# Reshaping a minibinder against Sneathiella cytochrome c

The target was cytochrome c from Sneathiella, or possibly one domain of it. The site was almost entirely helical, covering residues from Met71 to Lys82 and from Gln107 to Met131.

Target sequence: MKVMLTKTAVAMLAGAALFMGIATAHSESTGNAEADFRIAEMKKLGMNMGAIGKVAKGEMSYSDSLNDNAMQIAEIAANMGKLFPEGSGVEASRAKPEIWTEKDAFQKDIENLQAAATQLVAAVKTGDQAMIGAALKETGGTCGACHKQFRKPKD

The starting minibinder had 87 residues: DKKFEIDIKVDKDGKMTLKVKSDDDFLVKILKNLFAFAIKLLKKGLKKKAIGALETEAEIAFKNNPKFRKYLKKFFDKLKKAIKKLK

Structure prediction before any mutation:
Amino acid sequence: MKVMLTKTAVAMLAGAALFMGIATAHSESTGNAEADFRIAEMKKLGMNMGAIGKVAKGEMSYSDSLNDNAMQIAEIAANMGKLFPEGSGVEASRAKPEIWTEKDAFQKDIENLQAAATQLVAAVKTGDQAMIGAALKETGGTCGACHKQFRKPKD
Amino acid sequence: DKKFEIDIKVDKDGKMTLKVKSDDDFLVKILKNLFAFAIKLLKKGLKKKAIGALETEAEIAFKNNPKFRKYLKKFFDKLKKAIKKLK
Repeated sequence: MKVMLTKTAVAMLAGAALFMGIATAHSESTGNAEADFRIAEMKKLGMNMGAIGKVAKGEMSYSDSLNDNAMQIAEIAANMGKLFPEGSGVEASRAKPEIWTEKDAFQKDIENLQAAATQLVAAVKTGDQAMIGAALKETGGTCGACHKQFRKPKD
Repeated sequence: DKKFEIDIKVDKDGKMTLKVKSDDDFLVKILKNLFAFAIKLLKKGLKKKAIGALETEAEIAFKNNPKFRKYLKKFFDKLKKAIKKLK
């Protein structure tokens, strides 16, 4: 279990959330640092998907900065399994316990995402809008499939 | 994987075919999807550089999956050899 590394990384990523213990860390928190970090990474992944989506739909022009968005998605995909350590499935988190009891099925969803992210980065490098759109839909589909299986519905 | 075999054949017309055998049907599905995408890149005229980029991006996305990295290495080695036969 890499809990100590995760806790150290979360403290660094929290930035102003030092031991000065500001209530803002509590007011935004699930009460579990690993779950909070996971939620932040998922939001970052979604923001990168949205940026690529605007270009794929023709709402924004392609630029080389889109490669940075795709690379961040691939990096998050590479680390996806590390976002779900044992004990981070607290009640305030939407993560289902099946993530830790159905490990093979969860791992396959991660591998689907990793393959889709591979194609997405390569597609974005081509600058071809149709290829980018197709790869983005594939990547979004892998995200949705995992969420359907392993994320609790909203209240 | 006890029975993993992979090859990429090039026929006389330059058509490439992926031949993969594995007890892991999920691995086979992933490799077939990557192959289909690689063919799309080649058809767009993005041969050597695009395939090198695809390999690099697979290494990044799968960097924490040593099982898949091993099979992906074999896949890209075969793909690159097959591309050289097109020249």

Every structure and binding outcome here came from computation, not experiment. Each design made swaps in the binder and was compared with the reference, the best design up to that point.

## Methionine in place of Ile30 and Ala58

Carrying both methionines, the binder was predicted to be far weaker than the reference. On its first helix, Ile30 had rested against the target's Asn112 and Ala115; on its second, Ala58 had grazed Thr118. No reliable pose emerged, though longer side chains may have crowded the interface.

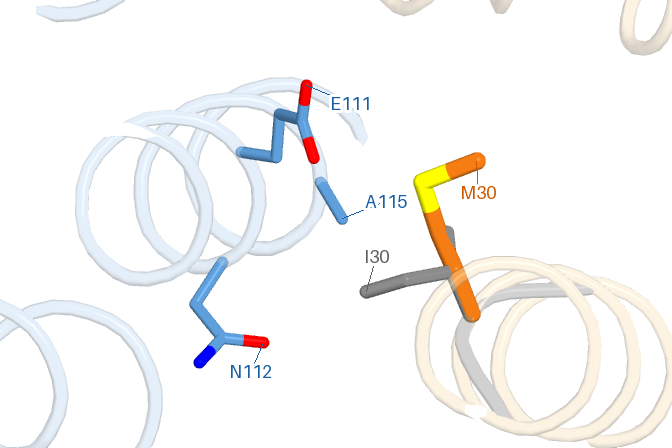
Methionine in place of Ile30, overlaid on the earlier pose near Glu111, Asn112 and Ala115, with the old side chain gray, the new orange and the target blue. Each close-up shows one of several predicted models, with close polar atoms joined by dashes; the description keeps to bonds found in a majority of the models.

## Leucine in place of Glu57, arginine in place of Lys63

Benchmarked against the reference, this variant ranked lower for predicted binding. Leu57 reached the target's Met71 and Ala122 but gave up Thr118 and the salt bridge to Lys125. In the binder's loop, Arg63 kept lysine's bridge to target Glu75, making leucine the likelier cause.

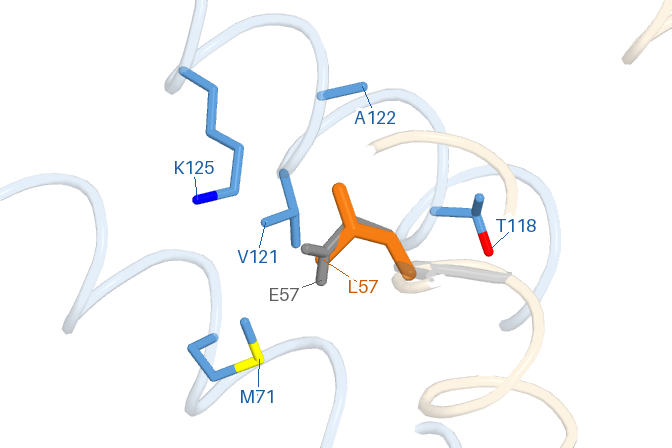
Leucine in place of Glu57, beside target Met71, Val121 and Lys125.

## Arginine in place of Lys40, glycine in place of Ala61

These swaps undermined the modelled interaction. Arg40 lost lysine's contact with target Met131, and Gly61 only brushed Gln114, where alanine had nestled. Glycine also tends to loosen helices, so either swap could have contributed.

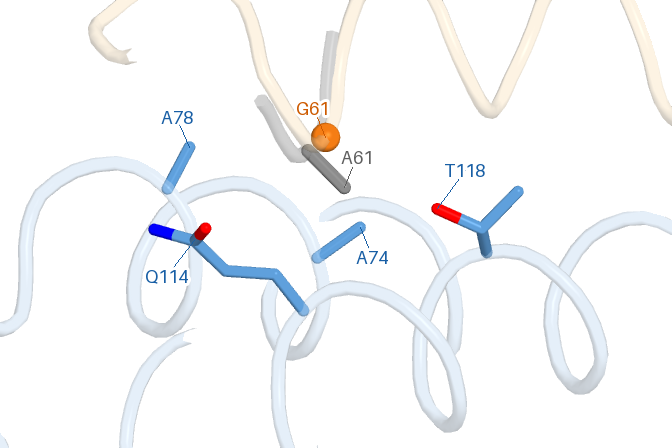
Glycine in place of Ala61, near target Ala78, Gln114 and Thr118.

## Isoleucine in place of Phe26, alanine in place of Leu34

With both swaps on the first helix, predicted binding fell. Phe26 had covered the target's Lys108, Glu111 and Asn112, whereas isoleucine reached only Lys108. Ala34 scarcely met target Gln119, which leucine had leaned on. A new salt bridge from binder Asp25 to Lys108 apparently could not offset the thinner packing.

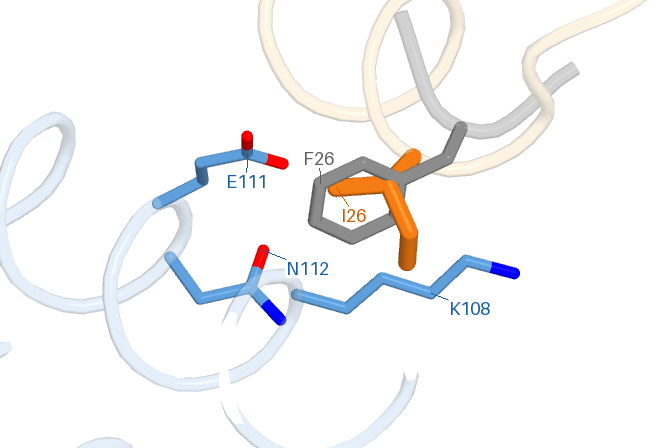
Isoleucine in place of Phe26, facing target Lys108, Glu111 and Asn112.

## Arginine in place of Ile30 and Lys44

If tested, this design would be expected to finish far behind the reference. Arg44 kept lysine's contacts with the target's Asp128 and Met131. Arg30 bonded to target Glu111 and the Lys108 backbone but left Ala115, while binder Phe26 lost Glu111 and Asn112. New polar bonds seemed a poor trade for hydrophobic fit.

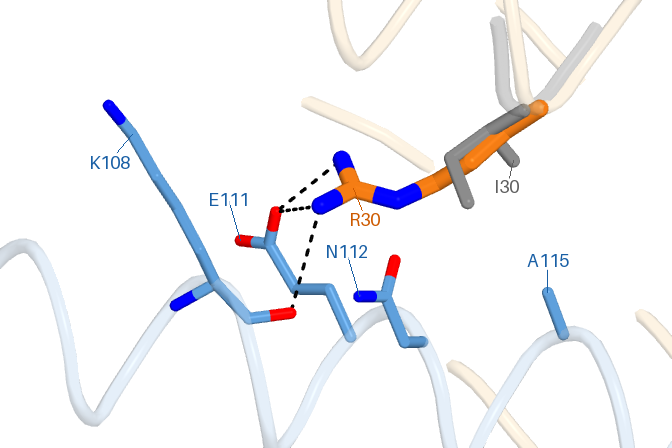
Arginine in place of Ile30, near target Lys108, Glu111 and Ala115.

## Aspartate in place of Glu57, valine in place of Lys63

Predicted binding under these swaps improved, and the design became the reference. Asp57 let go of target Thr118 but kept Val121 and the Lys125 salt bridge. Val63 lost the bridge to target Glu75. The contacts offered no clear explanation, though a shorter side chain at 57 may have fitted more easily.

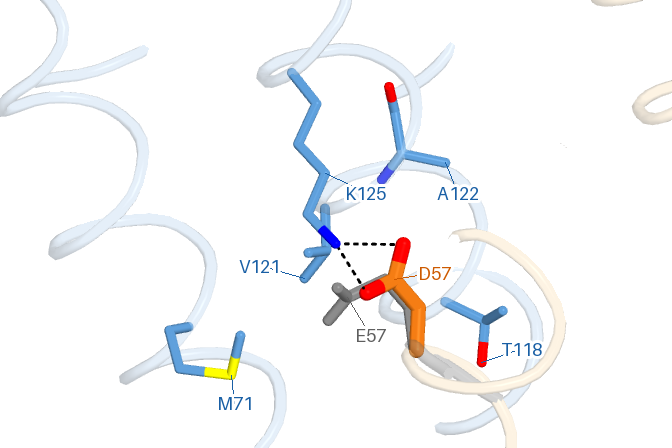
Aspartate in place of Glu57, beside target Thr118, Val121 and Lys125.

## Leucine in place of Phe26, lysine in place of Val63

Carrying this pair, the binder was predicted to be stronger, and it became the reference. Lys63 recovered its salt bridge to target Glu75, a plausible source of the gain. Leu26 touched only Lys108 of the ring's former target partners, while binder Ile30 gained Glu111.

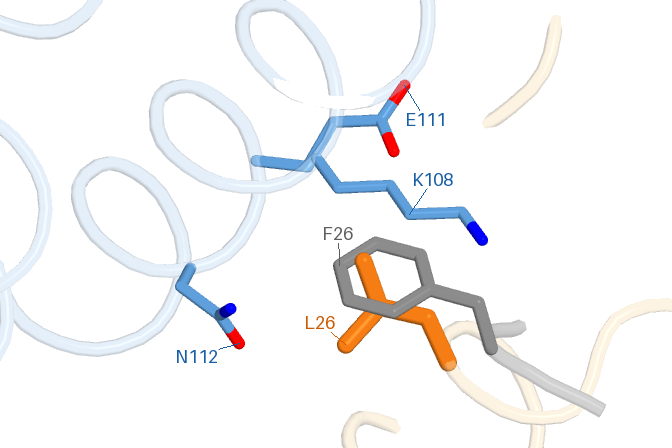
Leucine in place of Phe26, facing target Lys108, Glu111 and Asn112.

## Histidine in place of Ile60 and Asn65

Against the reference, the double histidine variant ranked far lower for predicted binding. Ile60 had supplied hydrophobic contact with target Met71, and Asn65 a loop hydrogen bond to Glu111. Polar rings may have suited neither role, but there was no trustworthy pose to check.

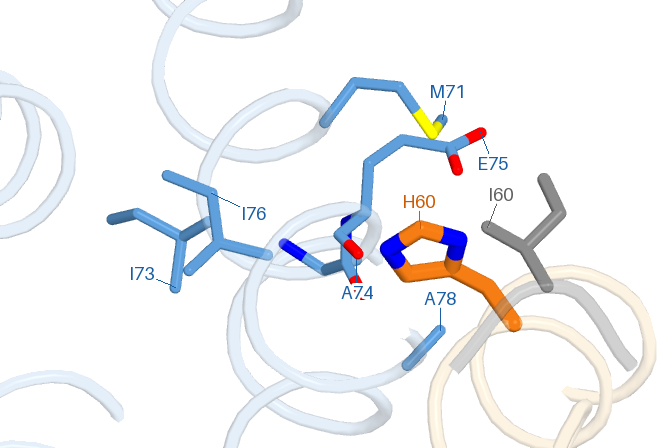
Histidine in place of Ile60, overlaid on the earlier pose near target Met71, Ala74 and Glu75.

## Glycine in place of Asp57, alanine in place of Lys84

These swaps reinforced the modelled interaction and were carried forward in a new reference. Gly57 gave up the bridge to target Lys125, but binder Ala53 settled against Ala122 and Lys125, and binder Leu34 gained Gln119. Removing the side chain perhaps let the helices sit closer. Position 84, on the third helix, made no steady target contact before or after.

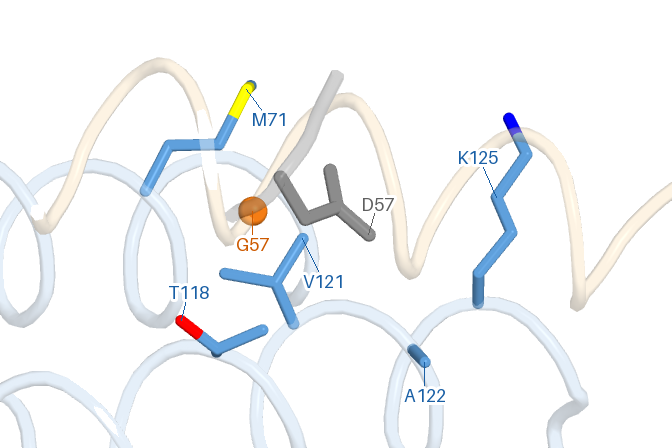
Glycine in place of Asp57, near target Thr118, Val121 and Lys125.

## Leucine in place of Phe37, methionine in place of Leu54

With these swaps, predicted binding stayed about level, and the reference stood. Leu37 kept the target's Gln119 but lost Ala122, Ala123 and Met131. Met54 kept Ala122 but lost Thr118 and Gln119. The contacts did not explain why this cost so little.

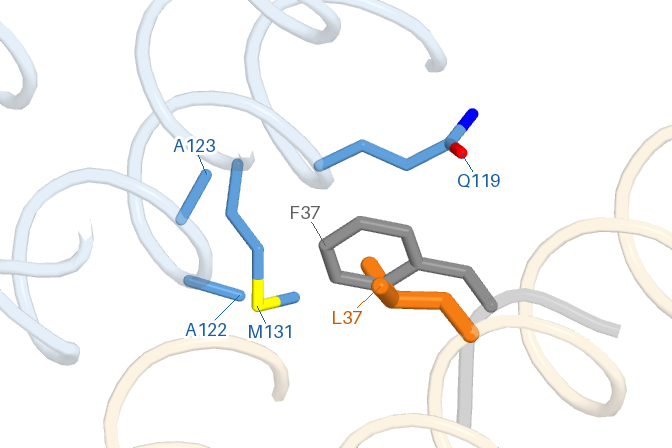
Leucine in place of Phe37, near target Gln119, Ala123 and Met131.

## Leucine in place of Phe37, glutamate in place of Ile60

In a test, this design would be expected to trail the reference badly. It yielded no dependable pose. Leu37 had just been tolerated, so suspicion fell on Glu60. Isoleucine there had lain against the target's Met71, Ala74 and Glu75, a hydrophobic and acidic patch likely to disfavor a negative charge.

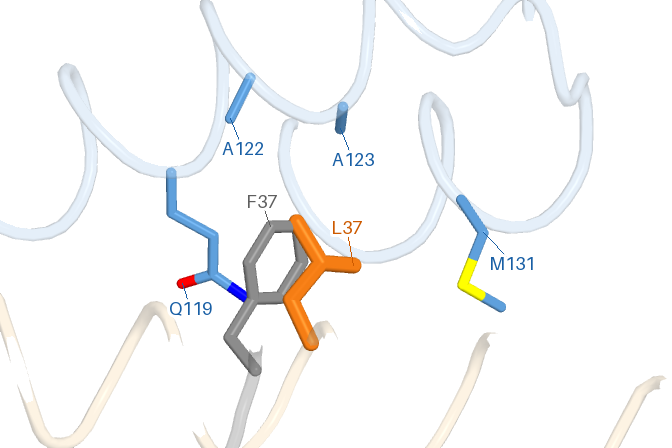
Leucine in place of Phe37, with target Gln119, Ala122, Ala123 and Met131.

## Lysine in place of Ala36, glutamine in place of Lys87

Predicted binding under these swaps was roughly preserved. Neither position, one on the first helix and one at the binder's tail, held a steady target contact before or after.

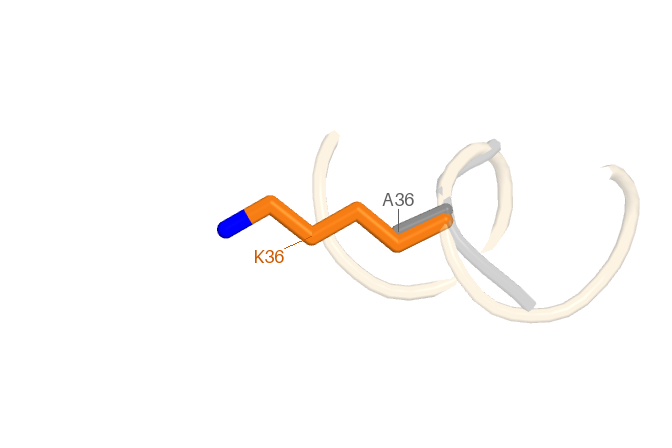
Lysine in place of Ala36, with no target residue close enough to draw.

## Asparagine in place of Ala50, methionine in place of Leu54

Carrying these second-helix swaps, the binder was predicted to be much like the reference. Asn50 met target Thr126, which alanine had only skimmed, while Met54 again kept only Ala122. The gain and losses may have balanced, or simply mattered little.

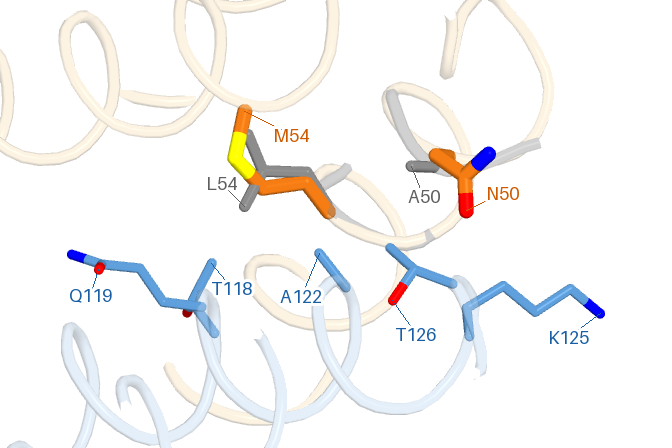
Methionine in place of Leu54 and asparagine in place of Ala50, near target Thr118, Ala122 and Thr126.

## Isoleucine in place of Leu54, aspartate in place of Gly57

Set beside the reference, this variant ranked far lower for predicted binding. No credible pose was found. Asp57 had served in earlier references, so Ile54 was suspect: its branch near the backbone may have fitted poorly against the target's Thr118, Gln119 and Ala122. Restored bulk at 57 could have compounded that.

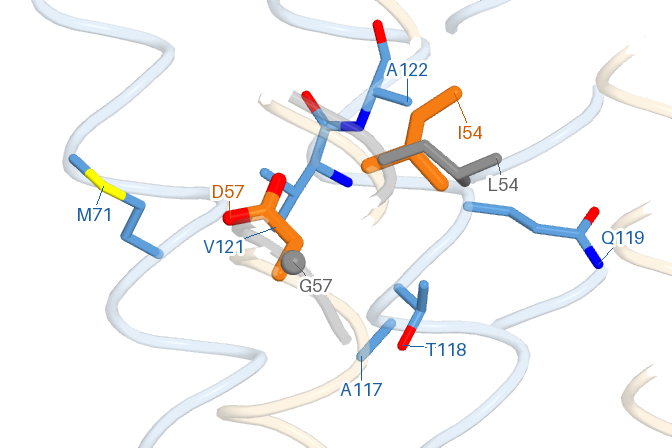
Aspartate in place of Gly57 and isoleucine in place of Leu54, overlaid on the earlier pose near target Thr118, Val121 and Ala122.

## Serine in place of Lys44, methionine in place of Leu54

These swaps left the modelled interaction largely undisturbed. Ser44 lost lysine's salt bridge to target Asp128 and its contact with Met131, suggesting that both were dispensable. Met54 again held only target Ala122.

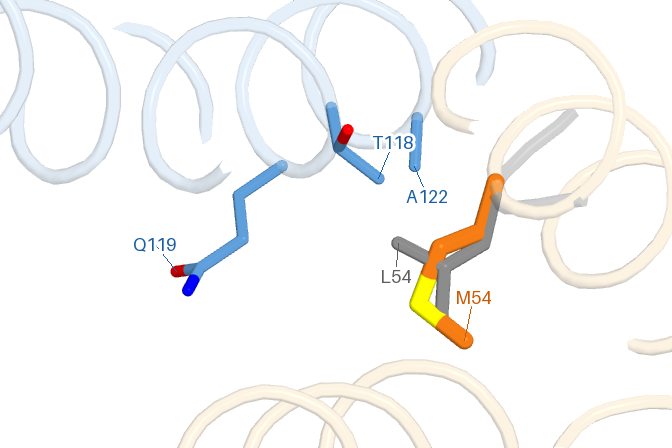
Methionine in place of Leu54, near target Thr118, Gln119 and Ala122.

## Lysine in place of Leu41, methionine in place of Leu46

With these swaps where the first helix gives way to the second, predicted binding fell steeply. Lys41 still touched target Met131 but brought a charge to a greasy contact, and Met46 lost leucine's hold on Thr126. Binder Ala61 also lost its backbone hydrogen bond to target Gln114, hinting at a wider shift.

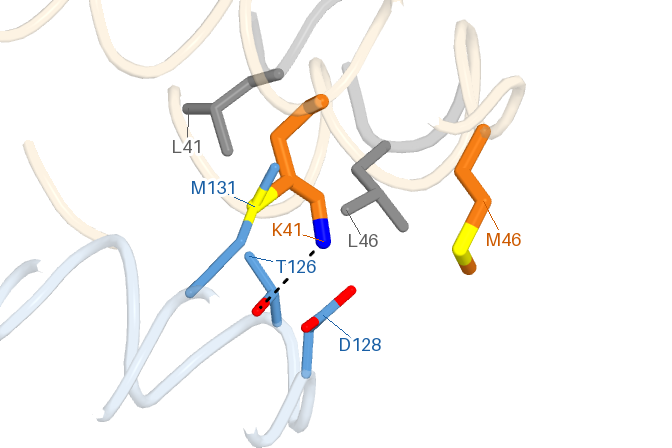
Lysine in place of Leu41 and methionine in place of Leu46, near target Thr126, Asp128 and Met131.

## What this target wants

The best design had leucine in place of Phe26, glycine in place of Glu57 and alanine in place of Lys84. Its predicted binding was far better than the start's, with a confidently modelled interface.

Final sequence: DKKFEIDIKVDKDGKMTLKVKSDDDLLVKILKNLFAFAIKLLKKGLKKKAIGALETGAEIAFKNNPKFRKYLKKFFDKLKKAIAKLK

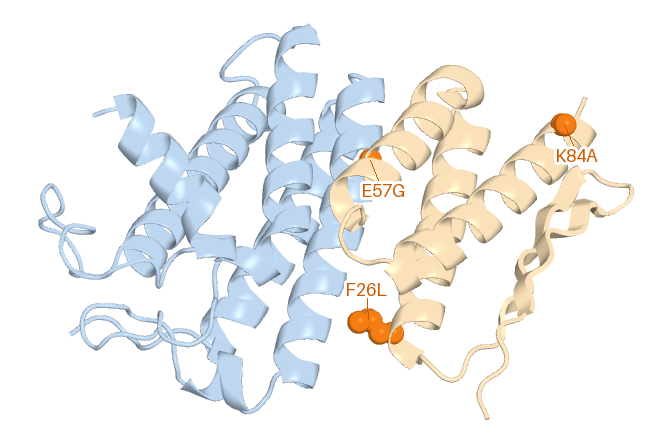
The final complex, with the target pale blue, the binder pale orange and side chains that differ from the start as orange spheres.

The predictions favored hydrophobic binder residues along the target's helices: Ile30 at Ala115, Leu34 at Gln119, Leu41 at Met131, Leu46 at Thr126 and Ile60 at Met71 and Ala74. They also favored small residues on the second helix, namely Ala53, Gly57 and Ala61. In the loop, the best design kept Lys63 paired with target Glu75, and Asn64 and Asn65 hydrogen-bonded to Asn79 and Glu111. Binder positions 37 and 44 were more forgiving, and 54 accepted leucine or methionine.

Because swaps came in pairs, individual effects remained inferences. Still, the predictions argued against long side chains at binder position 30, charge at 41, isoleucine at 54 and polar residues at 60. Overall, they favored close hydrophobic fit over extra salt bridges.